# Designing a nanobody against alanine–glyoxylate aminotransferase 2

Our target is mitochondrial alanine–glyoxylate aminotransferase 2.

Here is the target sequence: MATIEVIESEGLVTNAADRGRQLRDGLEGLKDKYPLMGDVRGMGLMQAIEMVGPDKTPSPEAVARLFELTKQNGLLIGKGGLMGNVIRITPALNVTRDHVDEALDRLDRSLAQMGRNFE

And here is the starting nanobody, numbered straight along the chain: QVQLVESGGSLVQPGGSLRLSCAASGRTFSIEEMGWFRQAPGKEREFVAAITWSTGKTNYADSAKGRFTLSRDNTKNTVYLQMNSLKPDDTAVYYCAAEAIDVNRYRPDEIIYWGQGTQVTVSS

Predicted starting complex, target first:
């Protein structure tokens, strides 16, 4: 009987959609707050942030700094982009609302600590 | 899983123009960015231009700004690099690159795929 596996799979798909919207809305809010977030993109729980300098050019330096700060604040992020200026956030499919809220809070704290060179 | 095929490299005179193409095939739904790098003899491979697939936003190296234009054709999974006002310093092998996410893993990792390269020579 494939019903149990189908139901679990559909529950994960629904969760990914709901938590993906939650994550994306939070990232868009942070983008409004922090100019070094040049763009937010992605689908569902696969989200990415383009990091830019004050002149809106790609900033791998901002990625390197944020990567270190998020590690210090207990948030795991990925690096990417052909220019090395992209941060990737890809929570597990079963992530909870509280986990997404916590991730956004840790990211916010990390962004706040970036310093004058990235304002 | 993603294959990239470049075309369009040629010999041109200084001040000339050239259009490079790169067609992607395979698991193209996983592509996040595509672009061009180049490598002149004896130098490190360097970034030229990239386009974000979902948004169409472009970024250019300083050496390319104002002279090169990157565009895309979503229906063919193809990017184009229009190169104008070419200089001898633009002589290089031009490589297409694509950043893709490996969705076969619990935690997706980015993978950069490279083409075989196409030679651009700017000489009189």
């Amino acid at each position: 009987m494939a019903t149990i596996e189908v139901i679990e799979s559909e529950g994960l798909v629904t969760n990914a959609a709901d938590r993906g919207r939650q994550l994306r809305d939070g990232l868009e809010g942070l983008k409004d707050k922090y100019p070094l977030m040049g763009d937010v993109r992605g689908m569902g729980l696969m989200q990415a942030i383009e990091m830019v300098g004050p002149d809106k050019t790609p900033s791998p330096e901002a990625v390197a700094r944020l990567f270190e700060l998020t590690k210090q604040n207990g948030l795991l992020i990925g690096k990417g982009g052909l220019m090395g200026n992209v941060i990737r956030i890809t929570p597990a499919l079963n992530v909870t609302r509280d986990h997404v809220d916590e991730a956004l809070d840790r990211l916010d704290r990390s962004l706040a600590q970036m310093g004058r060179n990235f304002e | 899983q993603v294959q990239l095929v470049e075309s369009g490299g040629s010999l041109v005179q200084p001040g000339g123009s050239l259009r490079l193409s790169c067609a992607a095939s395979g698991r193209t739904f996983s592509i996040e960015e595509m672009g061009w790098f180049r490598q002149a003899p004896g130098k490190e491979r360097e970034f030229v231009a990239a386009i974000t697939w979902s948004t169409g936003k472009t970024n250019y190296a300083d050496s390319a700004k104002g002279r090169f234009t990157l565009s895309r054709d979503n229906t063919k999974n193809t990017v184009y690099l229009q190169m104008n006002s070419l200089k001898p310093d633009d002589t290089a092998v031009y490589y297409c690159a694509a950043e893709a996410i490996d969705v076969n893993r619990y935690r997706p990792d980015e993978i950069i795929y490279w083409g075989q390269g196409t030679q651009v020579t700017v000489s009189s």

Every structure and binding effect we discuss is computed rather than measured.

## 1. Ile101Thr

We begin in CDR3 with Ile101Thr, under which predicted binding is preserved. Isoleucine rests against the target's Met46, and the smaller, more polar threonine does too, while binder Pro108 gains contact with target Gly78. Either side chain seems to serve, so the starting design remains our parent sequence, the one we build on.

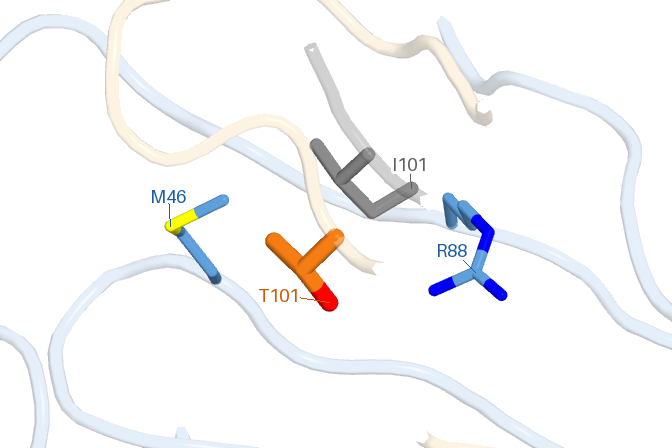
Ile101Thr beside target Met46 and Arg88, with the old side chain gray, the new one orange and target residues blue. Dashes in these pictures mark polar contacts in a single prediction; the text goes by what most predictions agree on, which may be fewer bonds.

## 2. Glu32Asp

We try Glu32Asp in CDR1, and modelled binding rises. Glutamate forms a salt bridge with target Arg88, whereas aspartate pairs with Arg41 as well. The charge is unchanged, so the shorter side chain probably places it better between these strand arginines in this pose. This variant becomes the parent sequence.

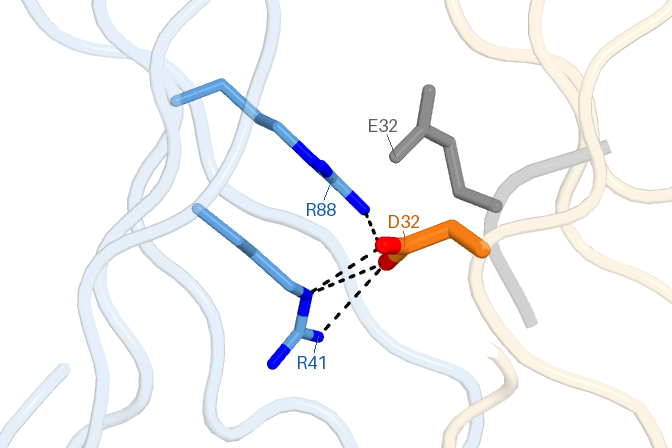
Glu32Asp with target Arg41 and Arg88.

## 3. Ser30Ile/Asp32Glu/Glu99Ala/Arg107Asp

For Ser30Ile/Asp32Glu/Glu99Ala/Arg107Asp, predicted affinity is higher than the parent's. In CDR3, Ala99 stays against target Gly81 and Leu82 but gives up glutamate's salt bridge to Arg88 and hydrogen bond to the Gly81 backbone. The restored Glu32 pairs only with target Arg88, Ile30 grazes target Met46, and position 107 has no lasting contact either way.

Notice that the pose shifts. Binder Glu33 and Lys57 lose their salt bridges, but the Pro108 backbone now hydrogen-bonds to target Arg88, and Asp109 to the target's Lys79 backbone. The reseated loop may explain the gain, though we cannot credit any single change. All four carry forward.

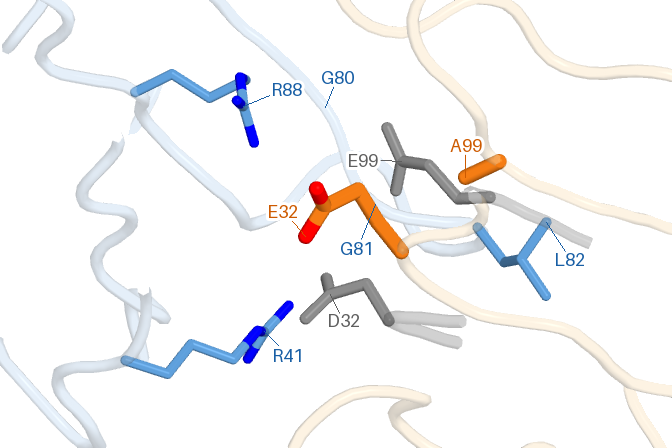
Glu99Ala and Asp32Glu among target Arg41, Gly81, Leu82 and Arg88.

## 4. Glu33Thr/Ala99Ser

The Glu33Thr/Ala99Ser variant is expected to be far less able to bind. In the parent sequence, CDR1's Glu33 lies against target Leu82 and hydrogen-bonds to its backbone, with binder Ala99 on the same loop. The variant has no reliable pose, so we can only speculate that threonine is too short for that bond, or serine too polar beside leucine. We keep the parent.

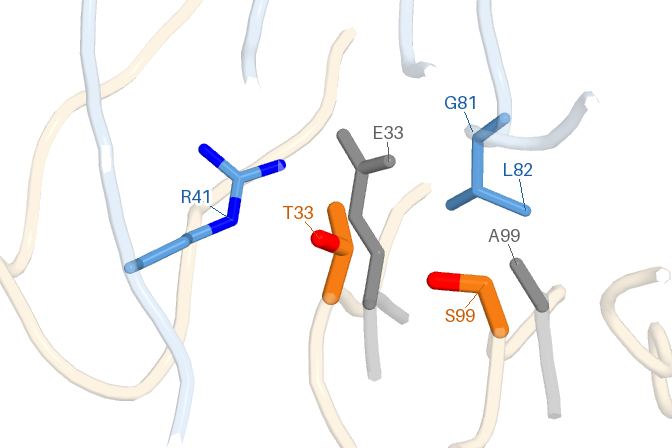
Glu33Thr/Ala99Ser near target Arg41, Gly81 and Leu82.

## 5. Asn59His/Tyr106Arg/Pro108Gly

Against the parent sequence, Asn59His/Tyr106Arg/Pro108Gly ranks lower for predicted binding. In CDR2, position 59 only brushes target Pro58, before and after. Tyr106 hydrogen-bonds to the target's Thr90 backbone, whereas arginine merely grazes target Ala92. Gly108 keeps the backbone bond to target Arg88 but loses proline's contact with target Gly78. Those losses, and perhaps a floppier CDR3, seem to outweigh a new hydrogen bond from Thr52 to target Glu50. The parent stands.

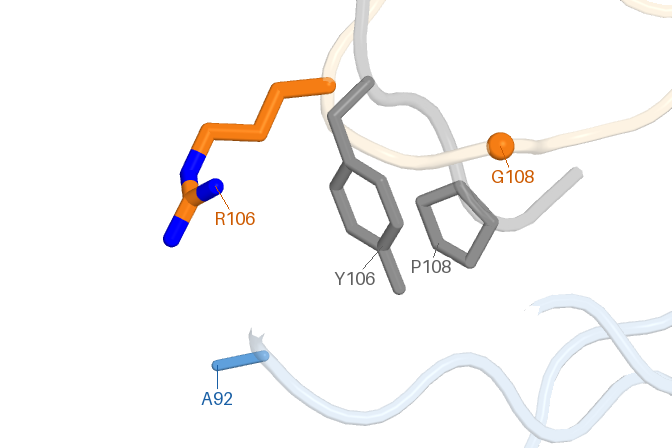
Pro108Gly and Tyr106Arg with target Ala92, the old binder laid onto the new pose.

## 6. Met34Glu/Ser54Leu/Asn59Phe/Asp109Arg

With Met34Glu/Ser54Leu/Asn59Phe/Asp109Arg, computed binding goes down sharply. Leu54 and Phe59 find contacts on target Gly42 and Glu50, but CDR3 loosens. Arg109 loses aspartate's bond to the target's Lys79 backbone, and binder Pro108 and Glu110 lose bonds made by their own backbones. Glu34, like methionine, hardly reaches target Leu82, and may put a charge into the nanobody's core. Either problem could contribute, and we keep none of these changes.

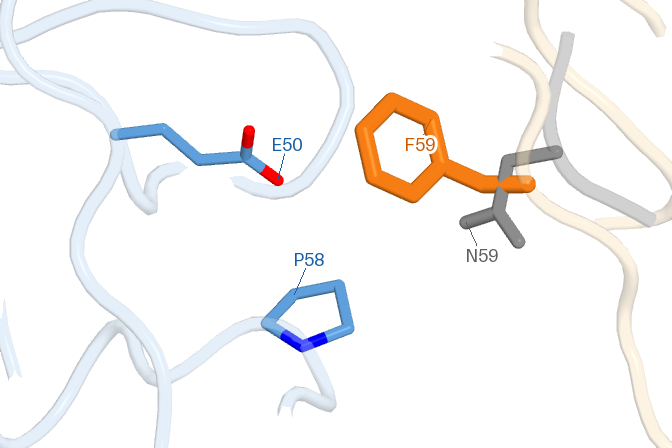
Asn59Phe beside target Glu50 and Pro58.

## 7. Glu110Arg

Under Glu110Arg, predicted binding is severely impaired. Consider what this CDR3 glutamate does on the target: it pairs backbone to backbone with Lys79, lies against Gly80, hydrogen-bonds to the Gly81 backbone and forms a salt bridge with Arg88. Arginine touches target Lys79, Gly80 and Gly84 but makes none of those bonds, and binder Pro108 and Asp109 lose theirs too. Here a single change is responsible, probably because it brings a long, positive side chain to a site suited to a carboxylate. The parent stays.

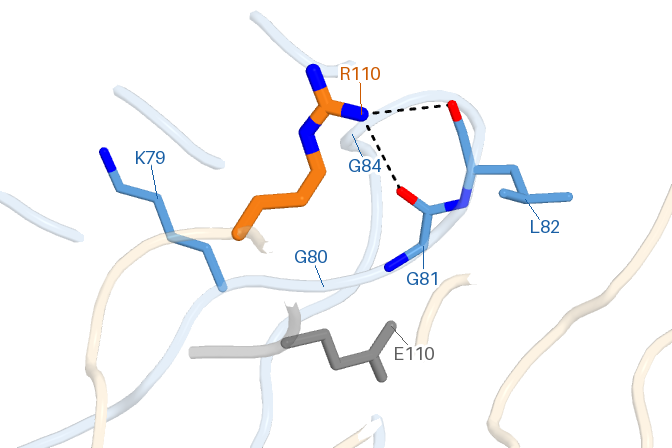
Glu110Arg with target Lys79, Gly80, Gly81 and Gly84, the old binder laid onto the new pose.

## 8. Arg105Ser

We try Arg105Ser, and modelled binding holds steady. Neither side chain makes a lasting target contact from this CDR3 position. Elsewhere, Glu32 gains a salt bridge to target Arg41, and Thr52 a hydrogen bond to target Glu50, so extra contacts need not mean a better prediction. The parent sequence is unchanged.

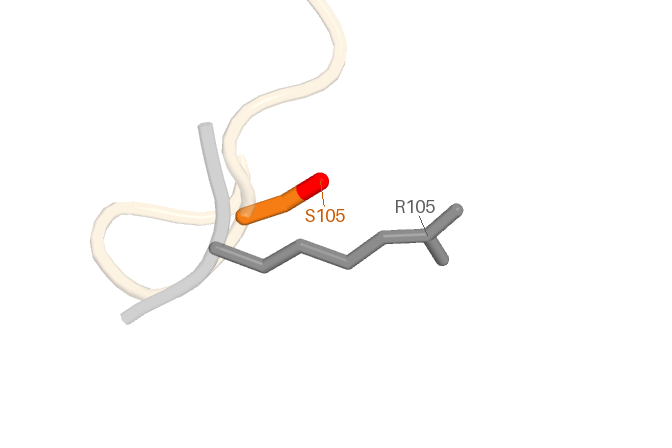
Arg105Ser, with no target residue near enough to draw.

## 9. Thr52Asn/Ala98Asn/Asp109Ser/Ile112Phe

The Thr52Asn/Ala98Asn/Asp109Ser/Ile112Phe variant is predicted to leave the nanobody much less able to bind. Yet Asn52 still meets target Arg41, Asn98 still skims target Leu82, and Ser109 retains the bond to the target's Lys79 backbone. Phe112 touches target Gly81 as well as Leu82. The contacts do not explain this result, and we stay with the parent.

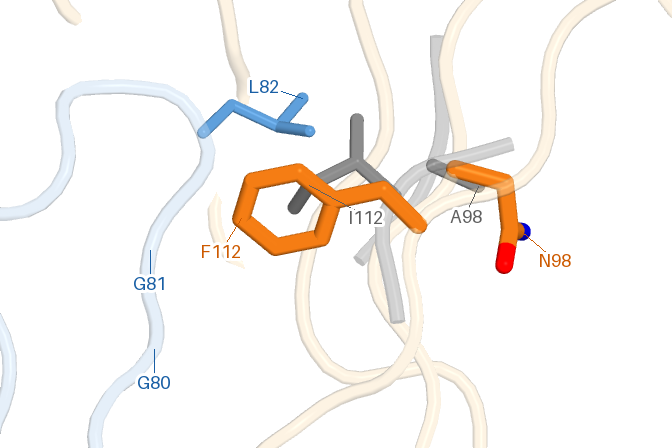
Ile112Phe and Ala98Asn near target Gly80, Gly81 and Leu82.

## 10. Glu32Asp/Val103Glu

Compared with the parent sequence, Glu32Asp/Val103Glu ranks higher for predicted binding. This time, shortening residue 32 moves its salt bridge from target Arg88 to Arg41. Binder Glu33 also pairs with that Arg41, although it sits near the like charge of target Glu50. Position 103 has no stable contact before or after, while Ile101 leaves target Met46 and Pro108 loses its bond to target Arg88. Variant 2 makes aspartate a plausible contributor, but the pose has since shifted and Glu103 may matter too. We carry both forward.

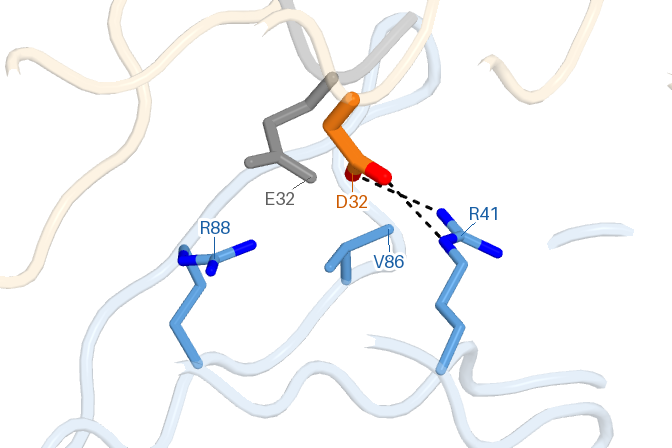
Glu32Asp with target Arg41, Val86 and Arg88.

## 11. Asp32Ser/Gly35Leu/Ala97Lys/Tyr106Pro

With Asp32Ser/Gly35Leu/Ala97Lys/Tyr106Pro, predicted binding goes far down. No trustworthy pose emerges, so we reason from the parent, where Asp32 pairs with target Arg41, Gly35 and Ala97 just reach target Leu82, and Tyr106 no longer has a steady partner. Removing the acid, placing lysine near a hydrophobic contact or kinking CDR3 could each be costly. We set this variant aside.

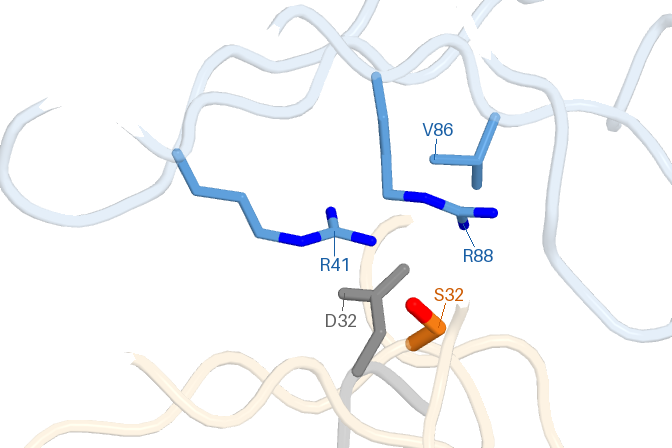
Asp32Ser with target Arg41, Val86 and Arg88.

## 12. Ile30Trp/Gly35Leu/Ala50Arg/Ala97Ile

Under Ile30Trp/Gly35Leu/Ala50Arg/Ala97Ile, modelled binding is impaired. Trp30 extends isoleucine's contact with target Met46 to Gly42 and Met43, while Leu35 and Ile97 press on target Leu82. Arg50, replacing an alanine that grazes that leucine, pairs with target Glu50 but approaches the positive Arg41. Meanwhile, framework Phe37 and Phe47 lose target Met83. Repulsion and lost framework packing may outweigh the new contacts, and the parent remains.

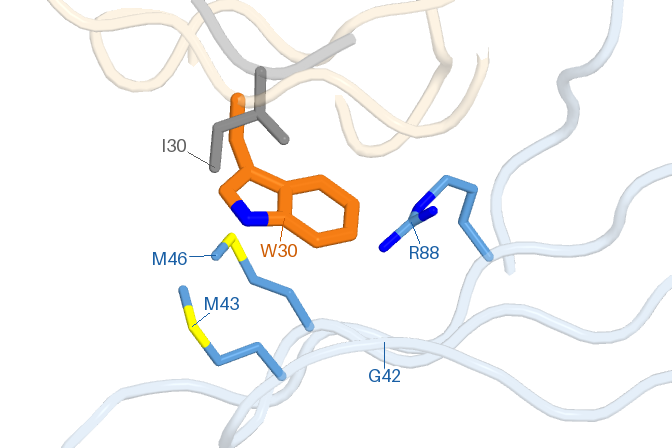
Ile30Trp with target Gly42, Met43, Met46 and Arg88.

## 13. Glu33Gln/Ala99Lys

We try Glu33Gln/Ala99Lys, and computed binding drops steeply. There is no dependable pose to inspect. Glutamine cannot keep Glu33's salt bridge to target Arg41, and lysine may crowd target Gly81 and Leu82, where alanine fits. As in variant 4, these positions change together, so we cannot separate their effects. We retain the parent sequence.

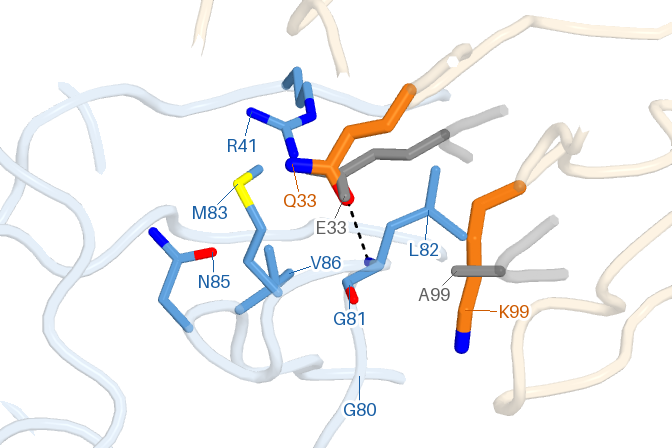
Glu33Gln/Ala99Lys among target Arg41, Gly80, Gly81, Leu82 and Met83.

## 14. Ile30Ser

For Ile30Ser, predicted affinity is similar to the parent's. Serine gives up isoleucine's contact with target Met46, and binder Phe37 loses target Met83. In exchange, Lys57 pairs with target Glu50 and Ala97 settles against target Leu82. Position 30's hydrophobic contact looks dispensable, but with no clear gain we keep Ile30.

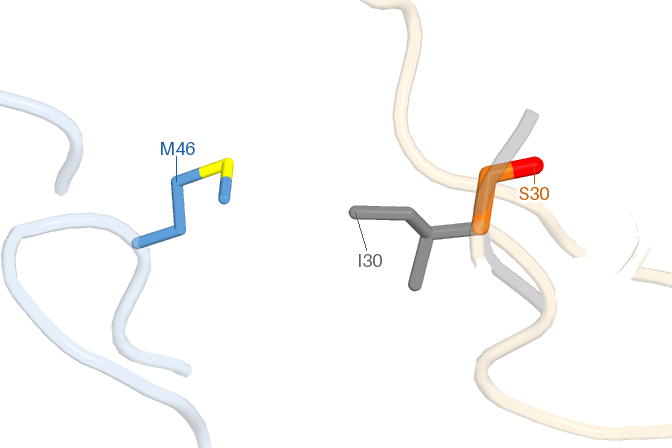
Ile30Ser beside target Met46.

## 15. Ala50Ile/Thr55Ser/Arg105Ser

The Ala50Ile/Thr55Ser/Arg105Ser variant is expected to be better able to bind. Where alanine scarcely reaches target Leu82, CDR2's Ile50 nestles against both that leucine and Met83. Binder Ala97, Ile101 and Pro108 also gain contacts with target Leu82, Met46 and Ile77, respectively. Positions 55 and 105 have no steady contact either way, and Arg105Ser alone makes little difference in variant 8. Hydrophobic filling by Ile50 is therefore our likeliest explanation, though no variant isolates it. We keep all three.

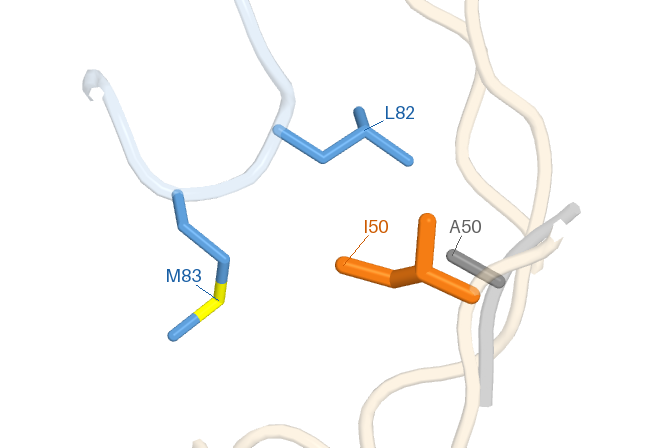
Ala50Ile beside target Leu82 and Met83.

## What this target wants from a binder

Variant 15 is our best design, predicted to bind far better than the start. It carries Ser30Ile/Glu32Asp/Ala50Ile/Thr55Ser/Glu99Ala/Val103Glu/Arg105Ser/Arg107Asp.

Here is its sequence: QVQLVESGGSLVQPGGSLRLSCAASGRTFIIDEMGWFRQAPGKEREFVAIITWSSGKTNYADSAKGRFTLSRDNTKNTVYLQMNSLKPDDTAVYYCAAAAIDENSYDPDEIIYWGQGTQVTVSS

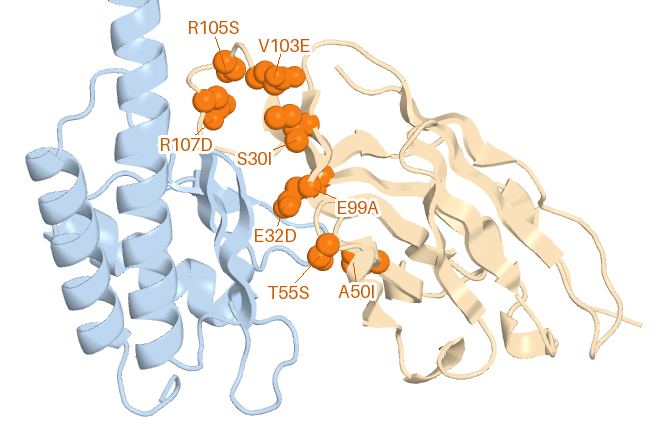
The final complex, with the target pale blue, the binder pale orange and side chains that differ from the start as orange spheres.

So what do the predictions favor? First, acids facing the target's arginines: binder Asp32 and Glu33 for Arg41, and binder Glu110 for Arg88. Glu110 has the clearest support, and together with Asp109 it also fastens CDR3 to the target's backbone.

Second, they favor a hydrophobic cradle for target Leu82 and Met83, built from binder Phe37, Phe47, Ile50 and Ile112, with small alanines at 97 and 99. Nearby, binder Pro108 covers target Ile77 and Gly78, while binder positions 30, 101 and 105 tolerate smaller polar residues.

Finally, they disfavor reversing the charge at binder position 110. Less certainly, because these changes come in groups, they disfavor positive side chains at 50, 97, 99 or 109, and replacing Glu33 and Ala99 together.